The target is a PRD domain-containing protein from the bacterium Tetragenococcus, and the chain shown may be only one domain of it.

Target sequence: MEITEEAKEIIENSLYQNELRKIIEYTDDQLVSNDISLSGIQWTVLINHLKEMIDRKKEGASIPEVDSAMFSEVSSDSLLIADNIVKNIGNLSEDEKYILSIHFEAAKENN

The site is mostly helical. Helix residues I41, Q42, V45, N48, H49, E52, M70, F71, I99, I102, H103, E105, A106 and E109 line it, joined by loop residues I63, P64, E65, E73, V74 and N110. Greasy patches therefore sit among many acids. The binder is an antibody Fv, with each chain numbered sequentially from its first residue. No experiment stands behind what follows: structures and binding effects alike are a model's predictions.

Starting design, heavy then light chain: VH: QVQLKQSGPGLVQPSQSLSITCTVSGFSLTENHVHWVRQSPGKGLEWLGVILEADTTKYNTPFTSRLSINKDNSKSQVFFKMNSLQSNDTAIYYCARSRFGFGLPIQYWGQGTLVTVSA VL: DILLTQSPVILSVSPGERVSFSCRASQSLAVVLHWYQQRTNGSPRLLIKYAALLNSGIPSRFSGSGSGTDFTLSINSVESEDIADYYCQQVLQPPMTFGAGTKLELK

Structure prediction before any mutation:
Amino acid sequence: MEITEEAKEIIENSLYQNELRKIIEYTDDQLVSNDISLSGIQWTVLINHLKEMIDRKKEGASIPEVDSAMFSEVSSDSLLIADNIVKNIGNLSEDEKYILSIHFEAAKENN
Amino acid sequence: QVQLKQSGPGLVQPSQSLSITCTVSGFSLTENHVHWVRQSPGKGLEWLGVILEADTTKYNTPFTSRLSINKDNSKSQVFFKMNSLQSNDTAIYYCARSRFGFGLPIQYWGQGTLVTVSA
Amino acid sequence: DILLTQSPVILSVSPGERVSFSCRASQSLAVVLHWYQQRTNGSPRLLIKYAALLNSGIPSRFSGSGSGTDFTLSINSVESEDIADYYCQQVLQPPMTFGAGTKLELK
Repeated sequence: MEITEEAKEIIENSLYQNELRKIIEYTDDQLVSNDISLSGIQWTVLINHLKEMIDRKKEGASIPEVDSAMFSEVSSDSLLIADNIVKNIGNLSEDEKYILSIHFEAAKENN
Repeated sequence: QVQLKQSGPGLVQPSQSLSITCTVSGFSLTENHVHWVRQSPGKGLEWLGVILEADTTKYNTPFTSRLSINKDNSKSQVFFKMNSLQSNDTAIYYCARSRFGFGLPIQYWGQGTLVTVSA
Repeated sequence: DILLTQSPVILSVSPGERVSFSCRASQSLAVVLHWYQQRTNGSPRLLIKYAALLNSGIPSRFSGSGSGTDFTLSINSVESEDIADYYCQQVLQPPMTFGAGTKLELK
């Protein structure tokens, strides 16, 4: 996993730094297990998204409702990885998985 | 190469209907979404609706009562119809394709059709 | 509906300068925000997808950053061909919405 200076700052400035570090490690394990590789910029965007998810969990907030039909072409492995991460964080809308899965689909274009 | 060609511009009388045909090439309508977006000085870029690869449609709420999007996959054509036009419907109307496995983003756009609704 | 607010309305710059375009969303978009360029009499052209990913064929002087509610498009050295209007678009859910645009012009 390649970590930019911006990503380090996002982690260090998080209100829930220990929880964020744990979910980043879990996410990396999921990605390695599925042969998905992110660039440093892609990791920075993903880490900021994970931080926002933890903040939403803690605040009891929700994203806007997602129209799942707009994500019908997301691969089942990317959606499963996203679903696992959303469930690991906990207390989030199931719709979070659709937005999170985009990172893993975009990473497949790296190859 | 991907192209979306739209039927030509029109003058429309108030309360009449607008019909635009978008003829596509370089991709299949069974694997892609086609969006409709208009652009006007007053409201800028405004999403009107989409027809998905599986023929399901979604319309922006203000247009649901007067907008109809249909397609013919074998002819590679998408049909846009909007009823009851008024002067504030004057705009450039675009058809646009999204691809990349998600239905998003909107990567390819037609040339636009200028529609003027006479006052 | 998710409102996108772009600022400034107009950017006036000299060739070679760095410029930045701002887009703020009324709700979190995570990363589901795209940037478009539109030249006079042209159709919109996709520049940046998913906040930061450069679209194929777009010059590397363009870049995007941000997530959540605050997003930035940057051109690190403006060229005359970059004179256009620039729009952000959210694609999180229907209705997809656009910002009002920022006009880039040369001094």

The model cannot place this starting design on the target with confidence, so its contacts are unknown. It is the first running best.

## Step 1: heavy-chain F102W

Heavy-chain F102 sits in CDR-H3, with no reliable contacts to report. What does a larger aromatic ring do here?

Result: The replacement is predicted to be neutral, and the running best stays as it was. W102 has no dependable placement either, so the contacts explain nothing. One aromatic has simply taken over from another.

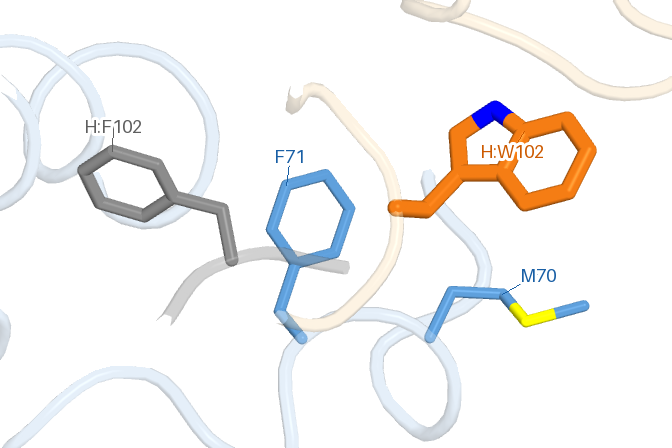
Heavy-chain F102W near the target's M70 and F71, with the old side chain in gray, the new one in orange, target residues in blue, and the old binder laid onto the new pose. Only one of the repeated predictions is pictured each time, with dashes for its possible hydrogen bonds; only those that persist from model to model count as bonds in the text.

## Step 2: heavy-chain F100L + light-chain P94D

F100 is in CDR-H3 and P94 in CDR-L3, both still without a trustworthy pose. Can the design trade a ring for a smaller greasy chain and a proline for an acid?

Result: The pair is predicted to bind worse and is dropped. Neither new residue is placed confidently, so the cause stays open, and the two effects cannot be separated.

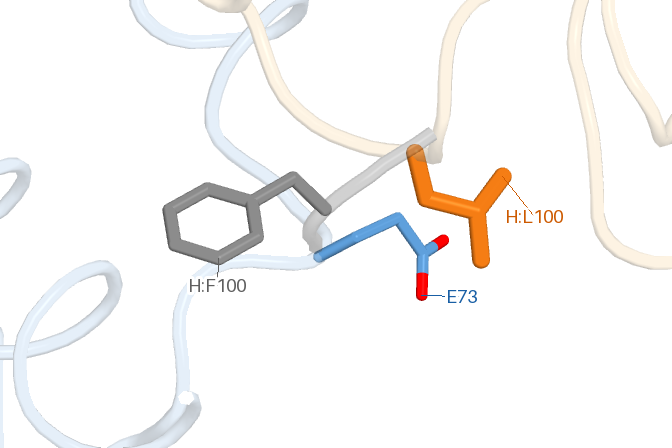
Heavy-chain F100L near the target's E73, with the old binder laid onto the new pose.

## Step 3: heavy-chain L52N + heavy-chain G101D

L52 lies in CDR-H2 and G101 in CDR-H3, again with no known contacts. How does the design take a polar side chain in one loop and an acid in the other?

Result: This pair is also predicted to be deleterious, and the running best is unchanged. An added acid may suit an acid-rich site poorly, but no confident contacts support that guess or show which replacement matters.

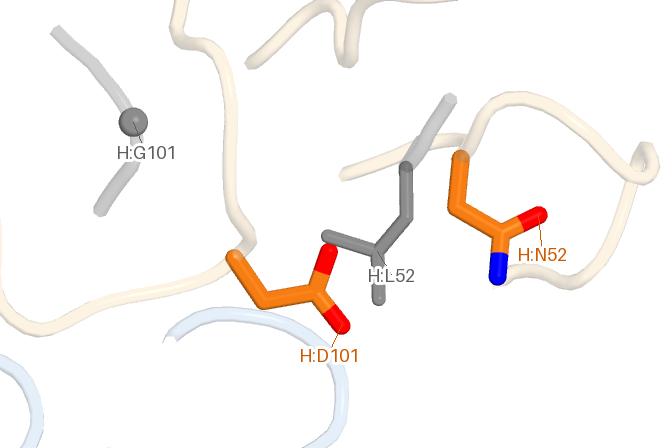
Heavy-chain L52N and G101D, with the old binder laid onto the new pose and no target residue close enough to be drawn.

## Step 4: light-chain V31F

V31 is in CDR-L1, its surroundings unknown. What happens when this small greasy residue becomes a large aromatic one?

Result: Binding is predicted to be far better, and V31F joins the running best. F31 now has a defined place against the target's V45, H49, I102 and H103. The likely reason is that a broad ring fills this mostly greasy, partly aromatic patch better than valine.

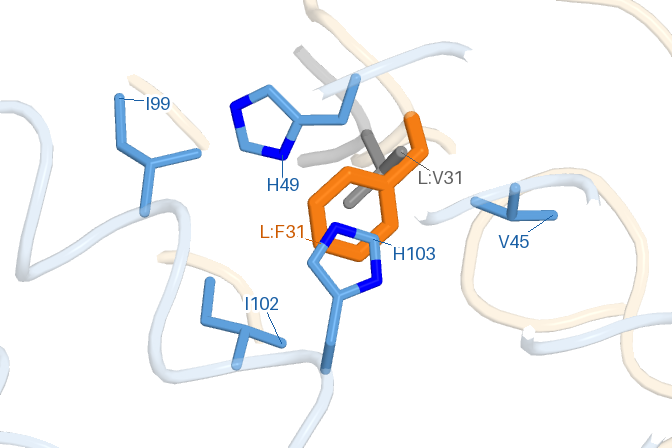
Light-chain V31F with the target's V45, H49, I99, I102 and H103.

## Step 5: heavy-chain E31Y + heavy-chain K58V

In CDR-H1, E31 only grazes the target's E73. In CDR-H2, K58 forms a salt bridge with the target's D67 and rests against M70. Can both charges be given up?

Result: The pair is predicted to be strongly deleterious and is not kept. The model loses its confident placement of both residues. Losing the lysine's charge opposite D67 is a plausible cause, though E31Y may contribute.

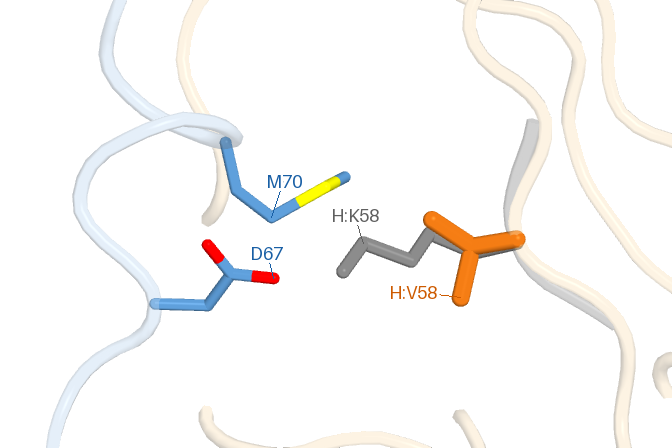
Heavy-chain K58V near the target's D67 and M70, with the variant laid onto the earlier design's pose.

## Step 6: heavy-chain E31R + light-chain F31K

Heavy-chain E31 lies near the target's E73, an acid beside an acid. Light-chain F31 covers V45, H49, I102 and H103. Do two basic side chains serve better?

Result: Far worse binding is predicted, so the running best stands. Neither new residue has a confident pose. A lysine probably sits badly among V45 and I102, but the arginine's share is unknown.

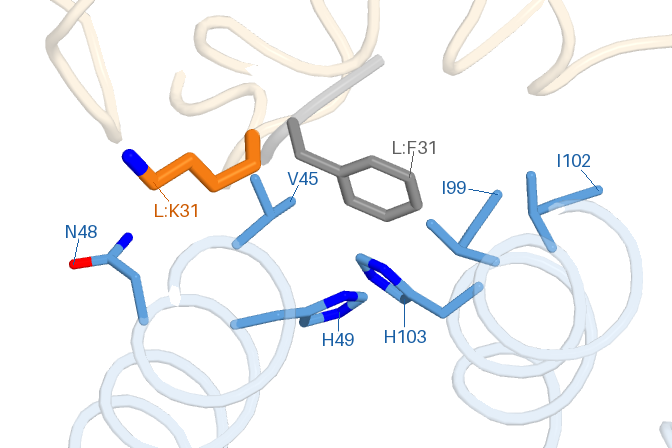
Light-chain F31K with the target's V45, N48, H49, I99, I102 and H103.

## Step 7: light-chain F31N

The same F31 is now changed alone, to a small polar residue. Does the patch around V45, H49, I102 and H103 tolerate it?

Result: N31 is predicted to be strongly deleterious and is set aside. Its pose is no longer confident. Asparagine is smaller and polar, so it likely cannot replace the ring's greasy contact.

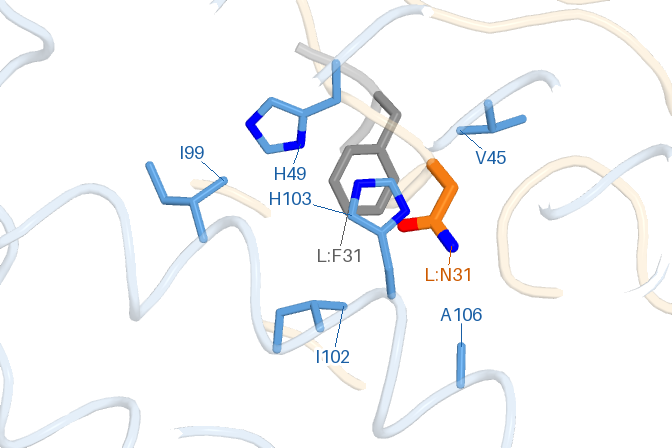
Light-chain F31N with the target's V45, H49, I99, I102, H103 and A106.

## Step 8: light-chain F31M

Methionine is long and greasy but has no ring. Is that enough to stand in for F31 against V45, H49, I102 and H103?

Result: It is predicted to bind worse, though the drop is smaller than with asparagine, and F31 stays. M31 keeps V45 and H103 but loses H49 and I102. New light-chain contacts elsewhere, including S67 and G68 hydrogen bonds to the target's E52, do not make up the difference. The missing aromatic surface is a reasonable explanation.

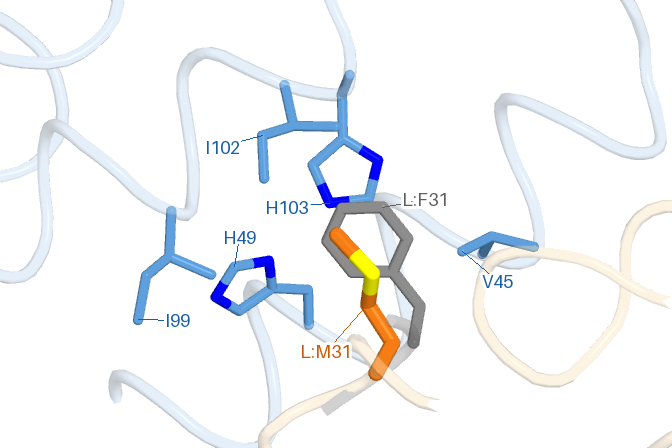
Light-chain F31M with the target's V45, H49, I99, I102 and H103.

## Step 9: light-chain A30I

A30, next to F31 in CDR-L1, has only slight contact with the target's H49 and E52. What does a bulkier greasy side chain do?

Result: The replacement is predicted to be strongly beneficial, and it enters the running best. I30 reaches H49, I63 and I99, while F31 gains I99. Two heavy-chain contacts disappear, L52 with M70 and E53 with S72, yet the added greasy contact probably outweighs them.

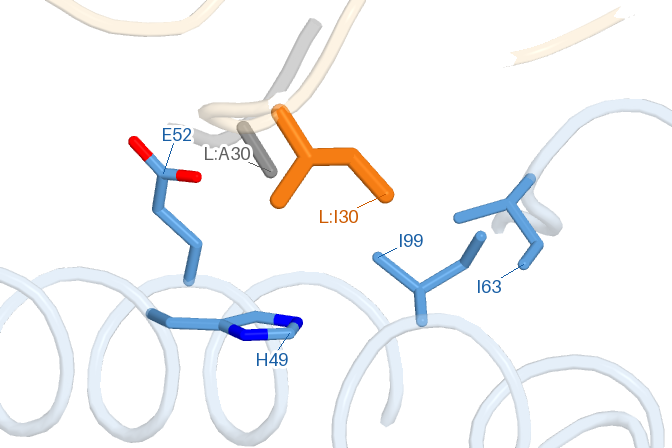
Light-chain A30I with the target's H49, E52, I63 and I99.

## Step 10: light-chain P94L

P94 in CDR-L3 now leans on the target's D67. Would a leucine find a better partner?

Result: No real change is predicted, and P94 is retained. L94 moves to M70, and heavy-chain L52 and E53 recover contacts with M70 and S72. In exchange, I30 loses I63, F31 loses I99 and light-chain S67 loses its hydrogen bond to E52. The gains and losses seem to cancel.

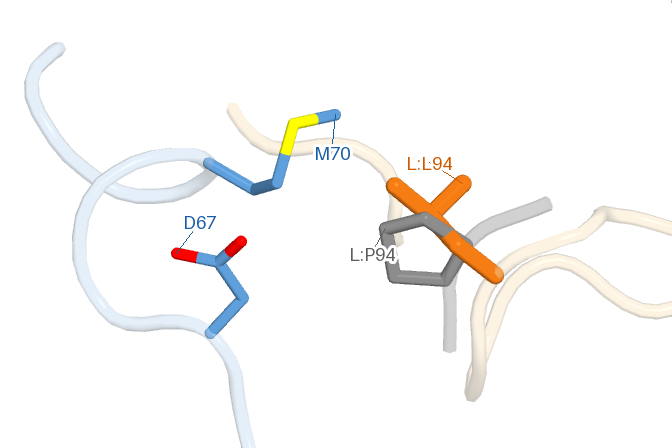
Light-chain P94L with the target's D67 and M70.

## Step 11: heavy-chain K58F

K58 still holds its salt bridge with the target's D67. Can an aromatic ring at this CDR-H2 position, changed alone, replace a charge?

Result: F58 is predicted to be far worse, so K58 remains. The ring does pack against M70, but I30 loses I63 and F31 loses I99. Greasy contact apparently does not repay the lost charge pairing.

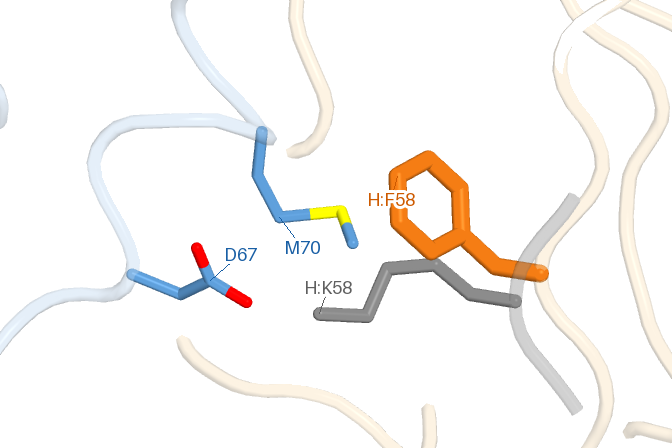
Heavy-chain K58F with the target's D67 and M70.

## Step 12: heavy-chain E53L + light-chain L53E

Heavy-chain E53, in CDR-H2, lies against the target's E73, like charge to like. Light-chain L53, in CDR-L2, packs on Q42. What if the acid leaves one loop and appears in the other?

Result: The pair is predicted to be beneficial and becomes part of the running best. L53 still touches E73, now without the repulsion, and E53 adds a hydrogen bond to Q42. Heavy-chain R99 and F100 also settle against E109 and E105. Relief of like charges is a likely factor, but the two replacements are not tested apart.

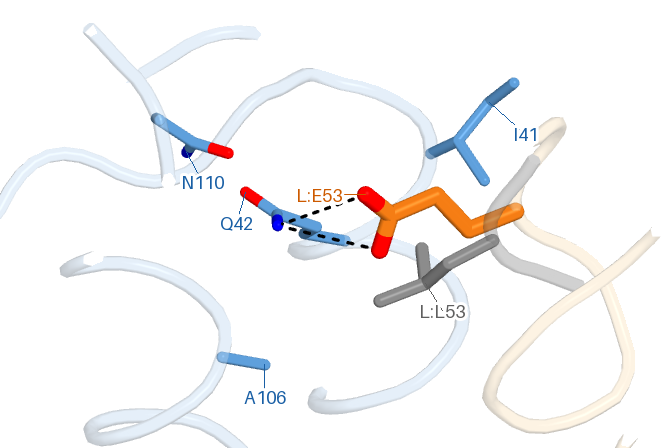
Light-chain L53E with the target's I41, Q42, A106 and N110.

## Step 13: light-chain F31L + light-chain Y50E

F31 covers V45, H49, I99, I102 and H103; Y50, in CDR-L2, packs on I102 and A106. Can both rings go?

Result: Much worse binding is predicted, and both rings stay. L31 loses I99 and I102, while E50 makes only faint contact with V45 and A106. Less aromatic surface around I102 fits the result, without showing which loss costs more.

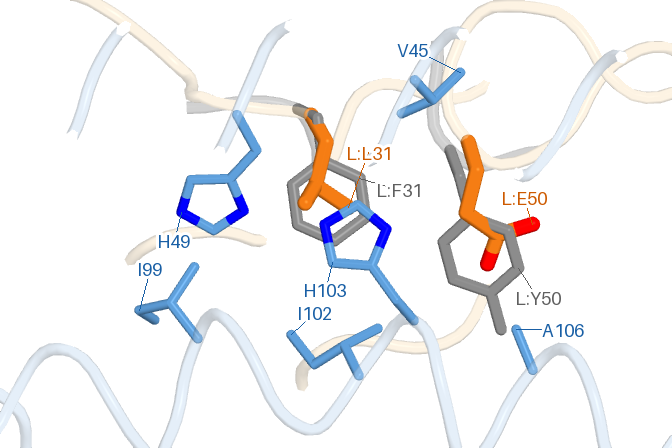
Light-chain F31L and Y50E with the target's V45, H49, I99, I102, H103 and A106.

## Step 14: heavy-chain T56D

T56 in CDR-H2 has no lasting contact with the target. Does an acid here matter?

Result: It is predicted to be neutral, and T56 is kept. D56 finds no steady partner either. Heavy-chain R99 swaps its packing on E109 for a salt bridge with E105, with no net benefit predicted.

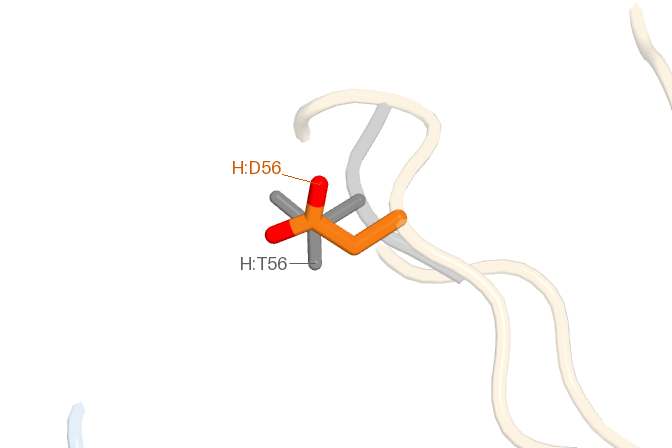
Heavy-chain T56D, with no target residue close enough to be drawn.

## Step 15: heavy-chain G101Y + heavy-chain G103P

Both glycines are in CDR-H3. G101 has no steady contact, and G103 only brushes the target's I102. What do larger side chains add?

Result: The pair is predicted to bind better and is carried forward. Y101 packs on M70, and its backbone hydrogen-bonds to E73; P103 covers F71, V74 and I102. Some contacts are lost, including heavy-chain L53 with E73. The extra nonpolar surface probably helps, but credit cannot be divided.

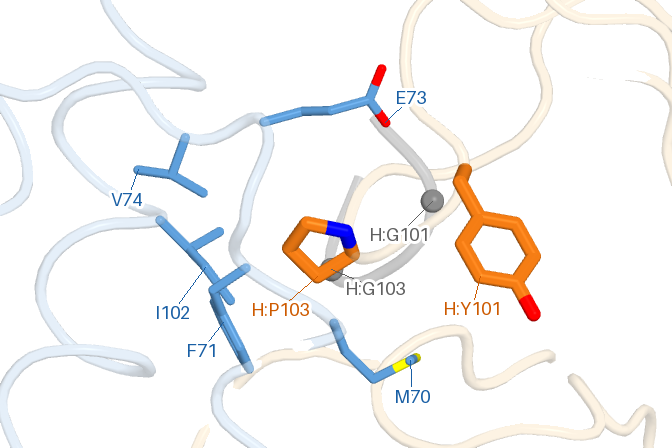
Heavy-chain G101Y and G103P with the target's M70, F71, E73, V74 and I102.

## Step 16: light-chain Y50A + light-chain A52S

In CDR-L2, Y50 packs on the target's I102 and A106, and A52 on I41. Is there room for smaller or more polar residues?

Result: The pair is predicted to be strongly deleterious and is rejected. A50 just reaches V45, and S52 has only weak contact with I41 and V45. Losing the tyrosine's bulk is the larger visible change, though A52S may also count.

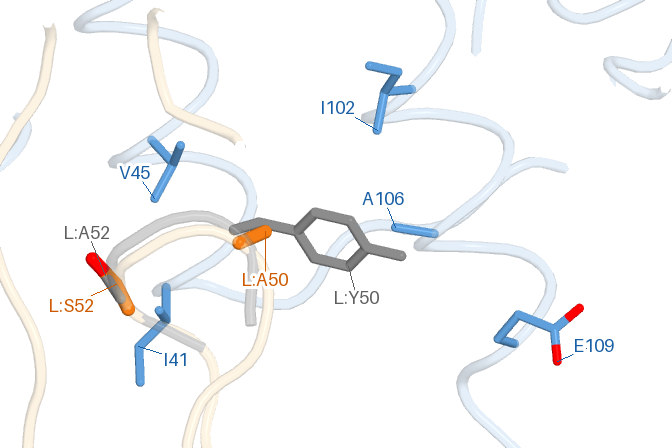
Light-chain Y50A and A52S with the target's I41, V45, I102, A106 and E109.

## Step 17: light-chain Q27R

Q27 in CDR-L1 packs on the target's P64. Does a longer, positively charged side chain gain anything near these acids?

Result: The replacement is predicted to be neutral, so Q27 stays. R27 keeps P64 and its side chain hydrogen-bonds to the backbone of E65, but heavy-chain R99 loses its salt bridge with E109. One gain may offset the other loss.

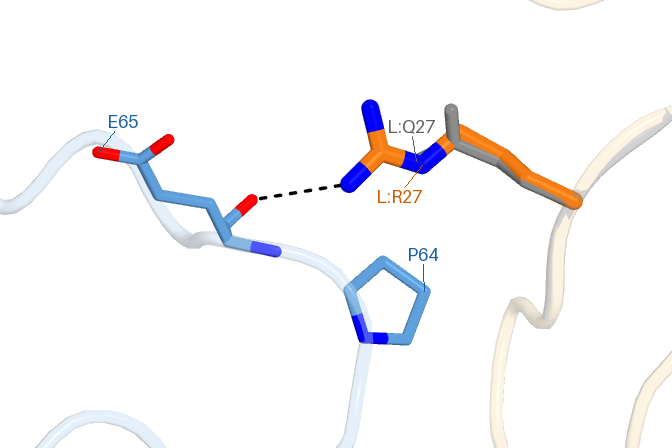
Light-chain Q27R with the target's P64 and E65.

## Step 18: light-chain I30V

I30 packs on the target's H49, I63 and I99. Does trimming it slightly matter?

Result: About equal binding is predicted, and I30 is retained. V30 keeps H49 and I99 but not I63, which suggests that the I63 contact adds little.

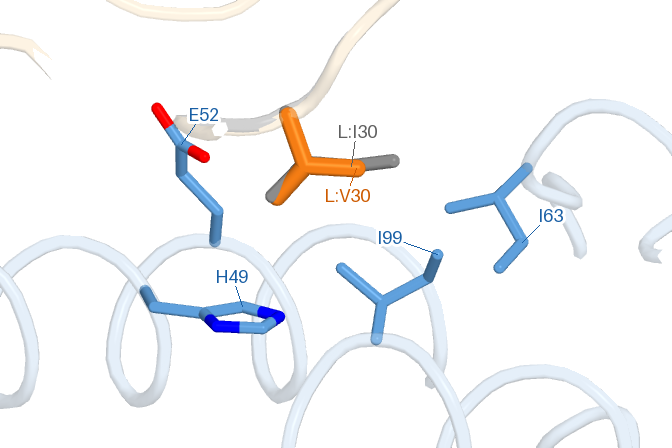
Light-chain I30V with the target's H49, E52, I63 and I99.

## The final design

The overall best is the design from step 15. It carries light-chain V31F, A30I and L53E with heavy-chain E53L, G101Y and G103P. It is predicted to bind far better than the start, in a confident pose.

Final design, heavy then light chain: VH: QVQLKQSGPGLVQPSQSLSITCTVSGFSLTENHVHWVRQSPGKGLEWLGVILLADTTKYNTPFTSRLSINKDNSKSQVFFKMNSLQSNDTAIYYCARSRFYFPLPIQYWGQGTLVTVSA VL: DILLTQSPVILSVSPGERVSFSCRASQSLIFVLHWYQQRTNGSPRLLIKYAAELNSGIPSRFSGSGSGTDFTLSINSVESEDIADYYCQQVLQPPMTFGAGTKLELK

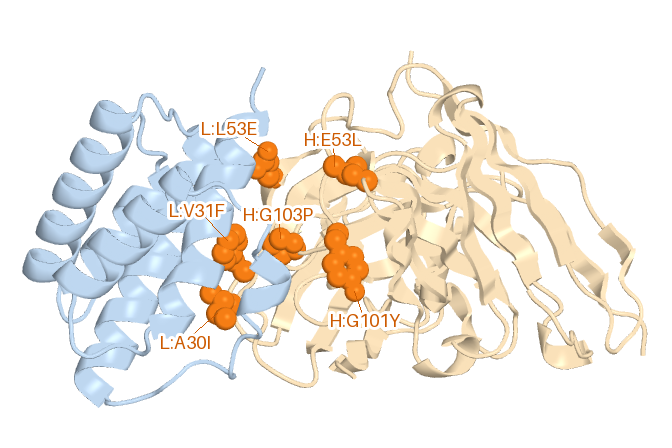
The whole final complex, with the target in pale blue, the binder in pale orange, and the side chains that differ from the start as orange spheres.

## What this target wants from a binder

The predictions favor a greasy light-chain core. Position 31 wants an aromatic ring: asparagine and methionine each fare worse alone, and lysine and leucine fail in pairs. Position 30 wants a branched greasy side chain, with isoleucine and valine about equal and alanine too small. Y50 appears valuable against I102 and A106, although it is only ever changed alongside another residue.

On the heavy chain, the predictions favor a positive charge at position 58, facing D67; phenylalanine alone is much worse. In CDR-H3, tyrosine at 101 with proline at 103 is favored as a pair, covering M70, F71, V74 and I102. Leucine at heavy-chain 53 and glutamate at light-chain 53 are likewise supported only together.

The things to avoid are polar or charged residues at light-chain 31, loss of the charge at heavy-chain 58 and, more tentatively, binder acids close to E73. Heavy-chain 56 and light-chain 27 and 94 look more permissive, at least for the single replacements tried there.